Editing a nanobody against a DUF3006 family protein

An aspartate on a beta strand, with an arginine right beside it, marks the site this nanobody faces on its target, a DUF3006 family protein from Planococcaceae. Around it lie acidic loops and a helical stretch rich in leucine. All structures here are computed, and each change in binding is a model's estimate of the interface rather than a measurement.

Target sequence: MRDTMTKYTIDRMEDGYYVLLDREDEEQEWLLPVTAVIGDVEEGDIVSVTVCETEENRTYELTRHEEERKAQEDYVRQLLEKLQKKNKKDV

Starting nanobody: QVQLQESGGGLVQAGGSLRLSCVASGRIPHNALMVWFRQAPGKERKFVAAIQGRRAYYAESVKGRFTISRDNAKNTVHLQMNSLKPEDTAVYYCHSVSPLYGEEYWGKGTQVTVSS

Predicted starting complex, target first:
């Protein structure tokens, strides 16, 4: 599948819900009951969501995008390394 | 509009401690990068510490003495400053460096003065 699906960040778990933030519009929150979530996820994970419906249940399968999460972390690390080098050059 | 307000600065003797706080007017996303900078008189603003999620980063000059943390329930980032030195004297600013906030905001700063 091409990576054209909307991606979310697991922002927090609150009152029995995962709160997901849309990565393209972080003011858009999506609350998923923990009991309806399929997938081993944690705060900070970047996920895509597949909604699974049956006649009786609605569940949400969360797929982690670990390479994308690591790429974001590496970008932040590189930014901070540049800032640290600027500190030394001001001497 | 997210606003950042620093507090906790003051005058302290060398070797002392201070705890700075940065309170945001809105919720801070888990993956937002929150940064402390400082600016000494006549000098450029310099990086001090940053936190993204639970991962903390420090300038070499403060490693082992300063600890950054966040309290998501209170939309607050803290900077615990121990073993303070006169060279830590500066105005300390809280800032978001990540486009994940949408807008970049700076606080007005809080003065830290360390006397010898």

Numbering runs sequentially along each chain, with no antibody scheme. Initially the binder's CDR1 lies against target D11, R12 and L21, its CDR3 touches target E26, and its CDR2 and framework cover the helical residues from V76 onward. Edits are always in the binder, and each step is compared with the parent sequence, the best design up to then.

Step 1 is Q52K/Y58D, both in CDR2. Q52 rests on target V76, and the backbone of Y58 hydrogen bonds to target Q84. The prediction is essentially unchanged, so the parent sequence stays. Both contacts survive, probably because lysine also offers a carbon chain to V76 and a backbone bond needs no particular side chain.

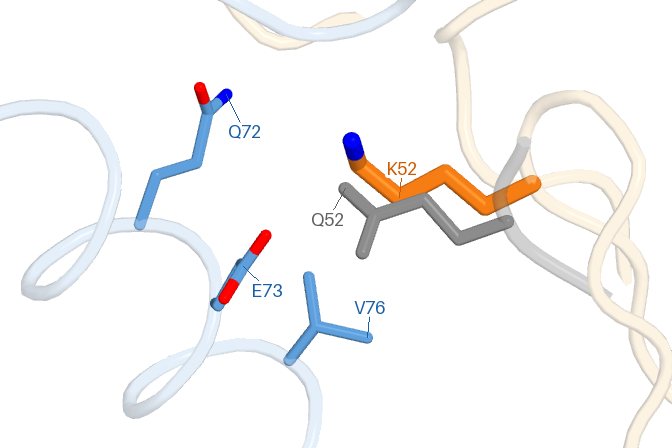
Q52K near target Q72, E73 and V76, with the old side chain gray, the new one orange and target residues blue. The close-ups each come from a single predicted structure, whose polar contacts are dashed; the discussion ignores those that don't recur across predictions.

Step 2 tries R27K/Y58W/Y101N. In CDR1, R27 forms salt bridges with target D11 and E29 while lying against R12. Y58 has its backbone bond, and Y101 in CDR3 has no stable partner. The variant comes out behind in the prediction. The model cannot place it confidently, so there are no new contacts to explain why.

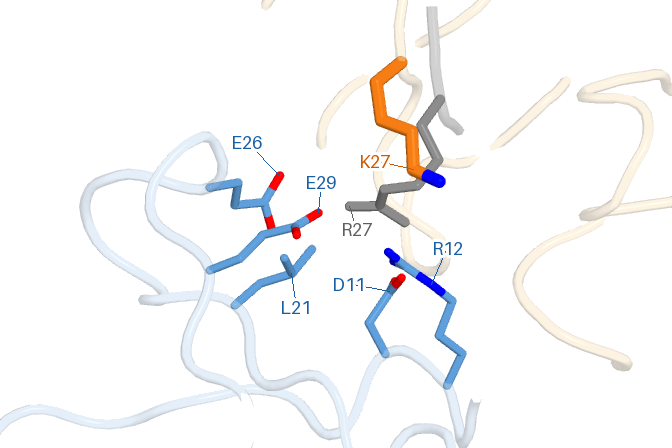
R27K overlaid on the parent pose, with target D11, R12 and E29.

Step 3 brings in N31Q in CDR1 and L100N/G102K in CDR3. N31 hydrogen bonds to the backbone of target G44, L100 leans on target E26, and G102 makes no lasting contact. The predicted effect is large and positive, and this becomes the parent sequence. Q31 packs against target T9, D11 and G44 and hydrogen bonds with D11, including its backbone. N100 bonds to target E26 and the backbone of R23, while K102 forms a salt bridge with target E24. The longer glutamine seems to fit the strand better, and polar CDR3 residues suit a charged loop, though no edit can be credited alone.

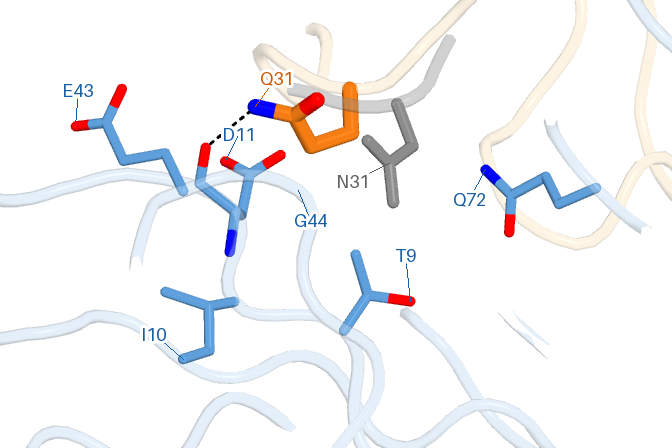
N31Q among target T9, D11 and G44.

Step 4 is R27Y/Y57W/K102G. Here R27 sits near the like charge of target R12, Y57 in CDR2 covers target L80, and K102 pairs with target E24. This one falls behind in the prediction. Y27 hydrogen bonds to target D11 and R12, and W57 reaches V76 as well as L80, but the E24 bridge disappears. Removing two positive charges opposite an acidic surface may outweigh the added contacts.

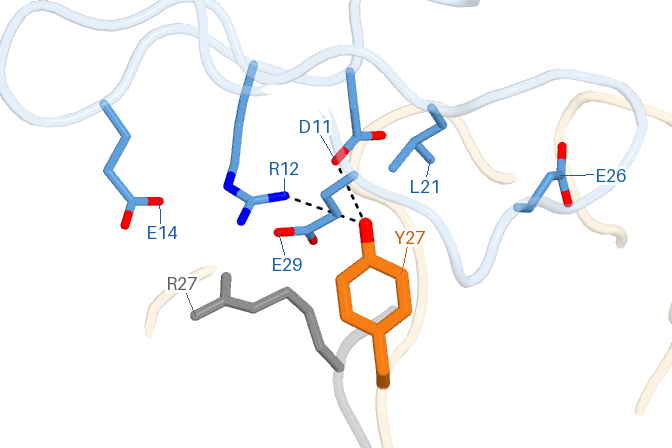
R27Y beside target D11, R12 and E29.

Step 5 combines H30S/Y58F/P99N. H30 lies against target D11 and R12, with a backbone bond to D11. Y58 only grazes target Q84, and P99 in CDR3 rests on target E26. The variant comes out ahead in the prediction and takes over as the parent sequence. S30 keeps the D11 bond, and F58 still just brushes Q84. N99 hydrogen bonds to target T9 and R23 and, through its backbone, to E26 and Q72. Binder R27 also regains its bridge to target E29. A plausible contributor is that asparagine has hydrogen bond donors, which proline lacks.

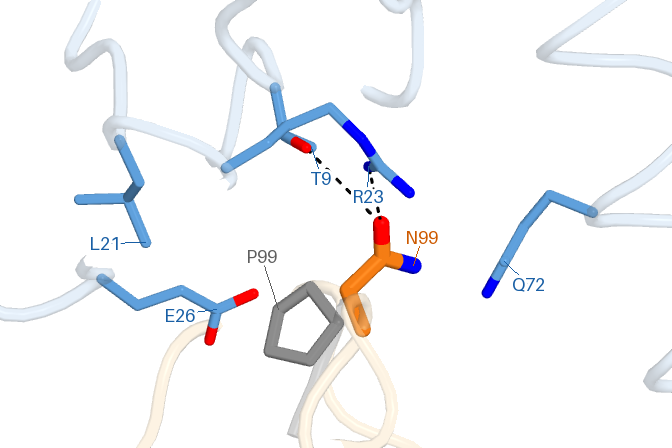
P99N with target T9, R23, E26 and Q72.

Step 6 tests R27E/L33K/S98H. R27 pairs with target E29, L33 in CDR1 lightly touches target V76 and L79, and S98 in CDR3 grazes target E26. The predicted effect is strongly negative, and no reliable pose emerges. An acid facing target E29 and a lysine facing hydrophobic helix residues are both reasonable suspects.

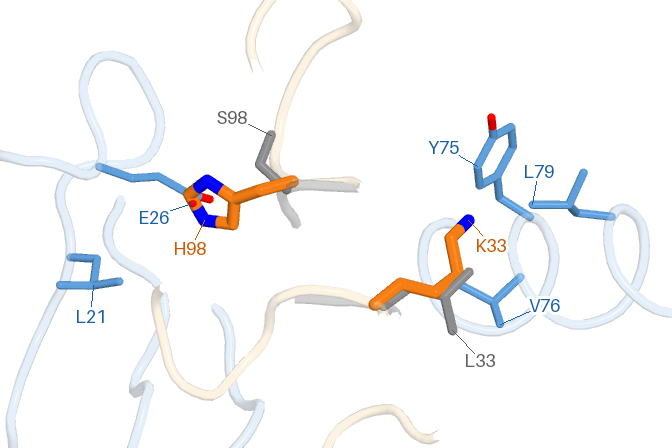
L33K and S98H overlaid on the parent pose, near target E26, V76 and L79.

Step 7 is Q52Y/R54K/Y101T. Q52 skims target Q72 and V76, R54 in CDR2 bridges to target E43, and Y101 now packs against target Q72 and Y75, hydrogen bonding to Q72. In the prediction, the variant lands behind. Y52 engages target E73 and V76, K54 keeps the salt bridge, and T101 has no steady partner. Contacts are both gained and lost, and they do not single out a cause.

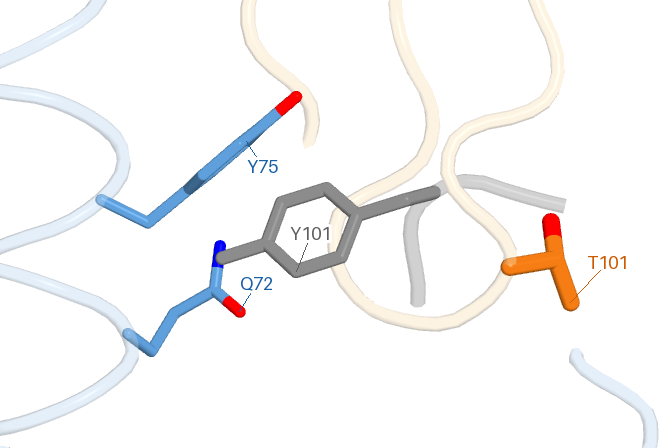
Y101T next to target Q72 and Y75.

Step 8 makes Q52Y/G53L/N99P. Q52 has its light helix contacts, neighboring G53 has none, and N99 bonds to target T9, R23, E26 and Q72. The result is far behind in the prediction. Y52 rests on target V76 and L53 finds no partner. P99 still meets E26 and Q72 but lacks the T9 and R23 bonds, and binder R27 loses its salt bridge. Replacing a glycine and adding a proline may both restrict the loops.

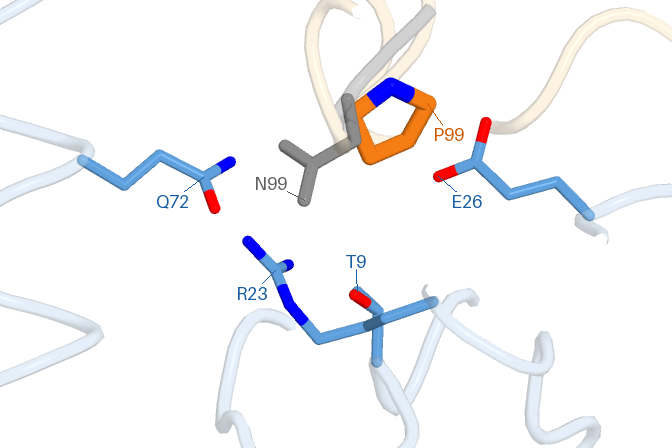
N99P facing target T9, R23, E26 and Q72.

Step 9 introduces A59N/N99D/Y101L. A59 in CDR2 just reaches target Q84 and N87, N99 has the same hydrogen bonds, and Y101 sits on target Q72 and Y75. A large negative effect is predicted. The nanobody adopts a different pose, with N59 and D99 out of steady contact and L101 on target L79 and L83. An aspartate near target E26 could be repelled, while the leucine may favor another hydrophobic patch.

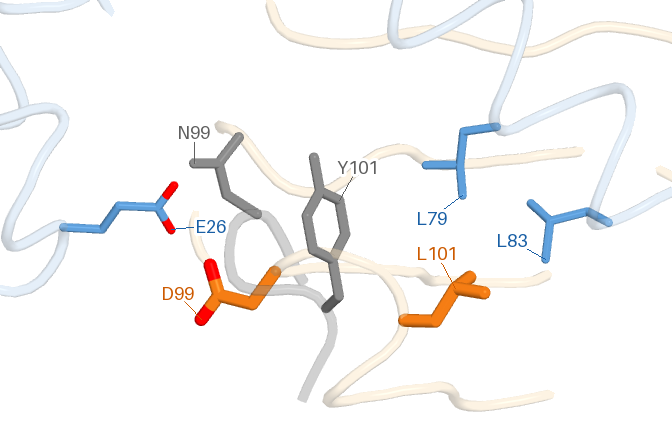
Y101L and N99D with target E26, L79 and L83, the old binder overlaid on the new pose.

Step 10 is P29R/S30N/N100F. In CDR1, P29 packs against target L21 and S30 against D11, while N100 bonds to target R23 and E26. The variant comes out well behind in the prediction. R29 bridges to target E29 but approaches the positive R12, and N30 keeps bonding to D11. F100 holds on to E26 but cannot bond to the R23 backbone, and binder N99 and Y101 lose hydrogen bonds too. The new CDR1 contacts apparently fail to offset a weakened CDR3 network.

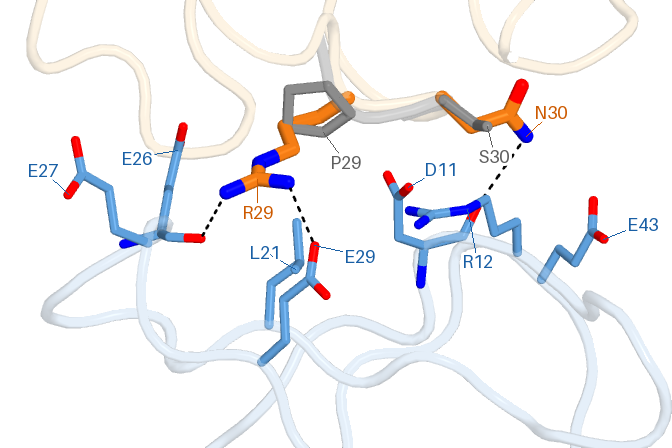
P29R and S30N near target D11, R12, L21 and E29.

Step 11 applies Q31S/S98D/N99P. Q31 fits against target T9, D11 and G44, S98 grazes target E26, and N99 links the target's strand, loop and helix. The predicted effect is heavily negative. The pose shifts, leaving S31 barely on target Q72, D98 without a partner and P99 on Q72 and Y75. Binder R54 loses target E43. Serine is probably too short to fill glutamine's place, and D98 adds an acid near an acidic loop.

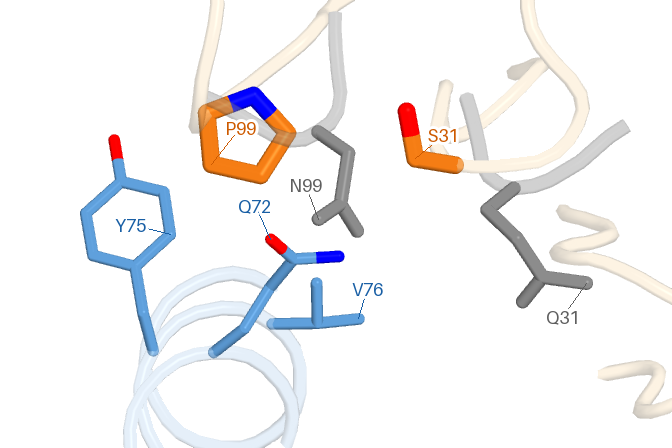
N99P and Q31S with target Q72, Y75 and V76, the old binder overlaid on the new pose.

Step 12 pairs Q52Y/S98N. Q52 only brushes target Q72 and V76, and S98 only brushes E26. The pair ends up far behind in the prediction. Y52 bonds to target Q72 and packs against E73 and V76, and N98 bonds to E26. Meanwhile binder R27 loses target E29, and N99 loses T9 and R23. Every variant with Y52 has trailed, so the ring may disturb how the loops settle.

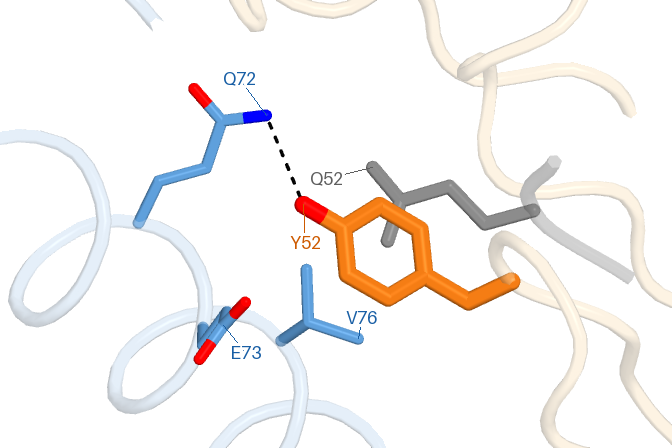
Q52Y against target Q72, E73 and V76.

Step 13 is S98N/Y101T. S98 lightly touches target E26, and Y101 lies on target Q72 and Y75. The predicted effect is positive, making this the new parent sequence. N98 hydrogen bonds to E26, which T101 just grazes. Binder S30 adds a bond to target D11, and L33 packs against target L80. N99 gives up its T9, R23 and E26 bonds, so these are evidently dispensable here. Both edits appeared earlier in variants that trailed, each time alongside Y52. That adds to the suspicion of Y52, although the two may also work only as a pair.

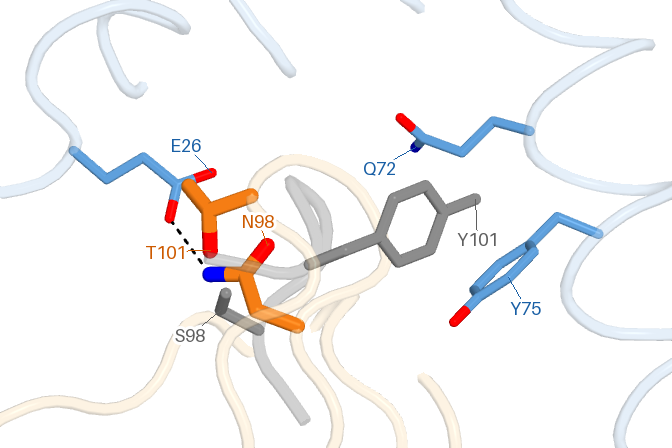
Y101T and S98N near target E26, Q72 and Y75.

Step 14 tries Q31N/L33V/R55S. Q31 holds the target strand at D11, L33 covers target V76 and L80, and R55 in CDR2 has no stable contact. The prediction puts this far behind. N31 only skims target T9, R23 and Q72, V33 keeps V76 alone, and S55 remains free. The bridge from binder R54 to target E43 also goes. Shorter side chains at 31 and 33 likely leave the interface underfilled, consistent with step 3.

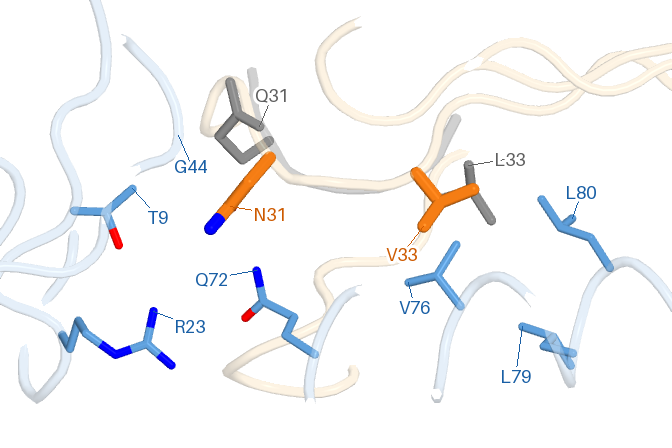
Q31N and L33V with target T9, G44, V76 and L80.

Step 15 is R27Y/S30R/L33E. R27 bridges to target E29, S30 bonds to target D11 beside R12, and L33 lies on target V76 and L80. The predicted effect is large and negative, with no dependable pose to inspect. Arginine at 30 could crowd and repel target R12, and position 33 again puts a charge against a hydrophobic surface.

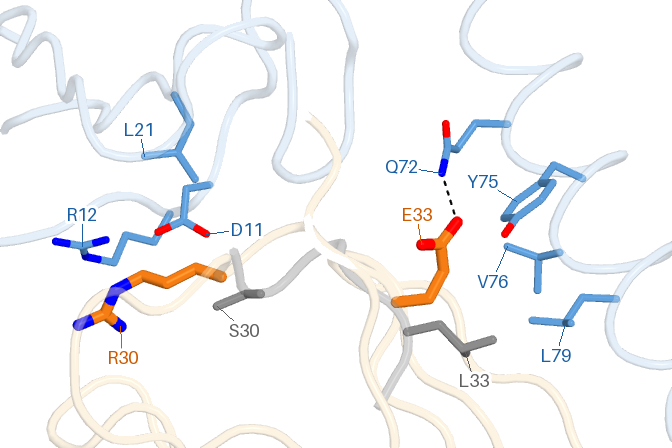
S30R and L33E near target D11, R12, V76 and L79.

Step 16 makes R27K/V97T/K102S. R27 pairs with target E29, V97 in CDR3 packs against target Y75 and L79, and K102 now lies on Y75. The variant comes out behind in the prediction. K27 sits near target R12 without the salt bridge, T97 barely reaches L79, and S102 loses contact. Lysine seems an imperfect substitute for arginine here, and the other two edits reduce nonpolar coverage of the helix.

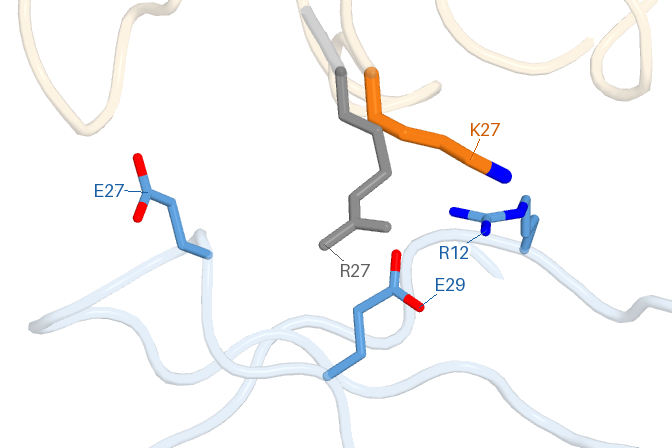
R27K with target R12, E27 and E29.

Step 17 tests R54K/T101Y/K102F. R54 both packs against and bridges to target E43, T101 grazes target E26, and K102 rests on Y75. The predicted effect is sharply negative. K54 retains the bridge without the packing, and neither aromatic residue finds a steady partner. Binder L33 also loses target L80. Two adjacent rings may fit this CDR3 poorly, though the contacts hardly explain so large a drop.

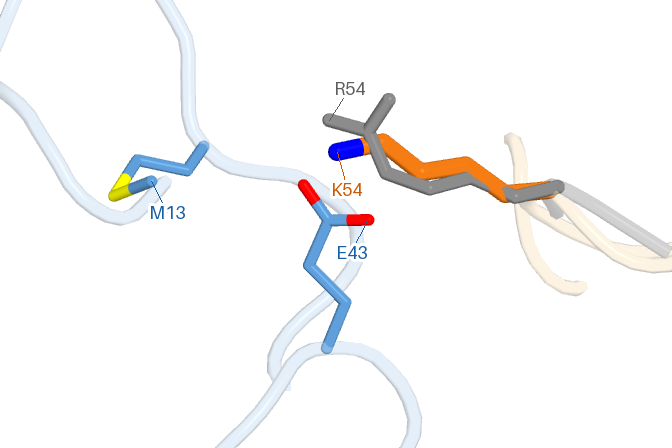
R54K beside target M13 and E43.

Step 18 combines Y57V/N99S/N100D. Y57 covers target L80, N99 packs against target Q72, and N100 bonds to target R23 and E26. This comes out a long way behind in the prediction. V57 and S99 make only glancing helix contacts. D100 forms a salt bridge with R23 but trades E26 for Q72, and CDR1 loses contacts with target D11, L21 and E29. An amide can probably serve both the basic R23 and the acidic E26, whereas a carboxylate suits only the former.

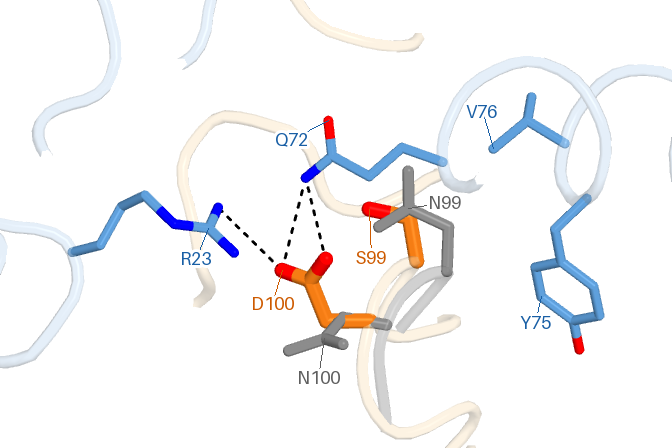
N100D and N99S with target R23, Q72 and Y75, the old binder overlaid on the new pose.

Step 19 is Q31S/N99P/K102G. Q31 sits against target T9, D11 and G44, N99 against Q72, and K102 against Y75. Its predicted effect is strongly negative. The pose shifts, with S31 barely meeting target E26 and Q72, P99 lying on the helix and G102 out of contact. The salt bridges to target E29 and E43 both vanish. As in steps 11 and 14, shortening residue 31 accompanies the loss of the E43 bridge, suggesting that glutamine helps keep this parent sequence in register.

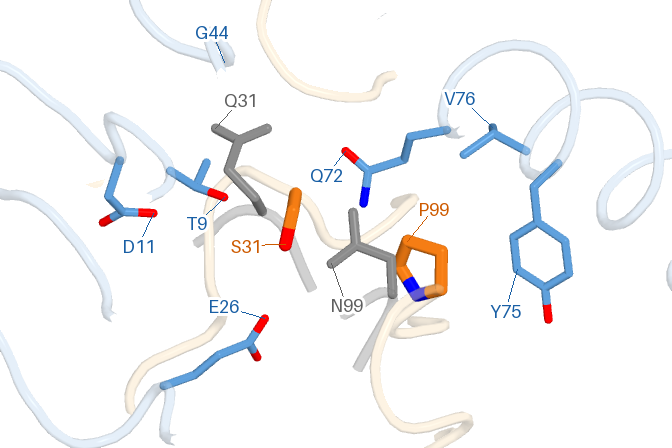
Q31S and N99P with target D11, E26, G44 and Q72.

The best design is the one from step 13, carrying H30S/N31Q/Y58F/S98N/P99N/L100N/Y101T/G102K. It comes out far ahead of the start in the prediction, with a confidently modelled interface.

Final nanobody: QVQLQESGGGLVQAGGSLRLSCVASGRIPSQALMVWFRQAPGKERKFVAAIQGRRAYFAESVKGRFTISRDNAKNTVHLQMNSLKPEDTAVYYCHSVNNNTKEEYWGKGTQVTVSS

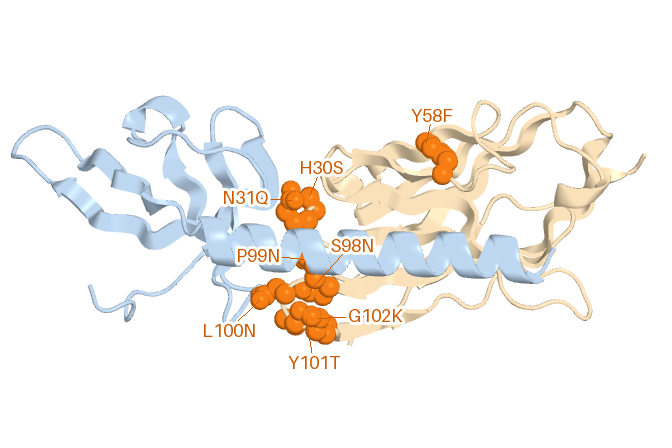
The final complex, with the target pale blue, the binder pale orange and side chains that differ from the start as orange spheres.

Since the edits came in groups, these preferences are inferences. At the target's D11 strand, the predictions favor a small polar residue at binder position 30 and glutamine at 31, flanked by arginines at 27 and 54 that reach target E29 and E43. For the target's R23 to E26 loop, they favor neutral amides at binder positions 98 to 100. Along the helix, they favor nonpolar coverage from binder L33, Y57, V97 and the carbon chain of K102, with framework F37 and F47 on target L83. Position 58 contacts through its backbone and appears more tolerant.

The predictions argue against shortening binder residue 31, placing a charge at 33 or tyrosine at 52, adding acids at 98 to 100, and restoring proline at 99. An extra salt bridge or hydrogen bond often accompanies a worse prediction, so what this target seems to favor is a binder that holds the strand, loop and helix together in one pose.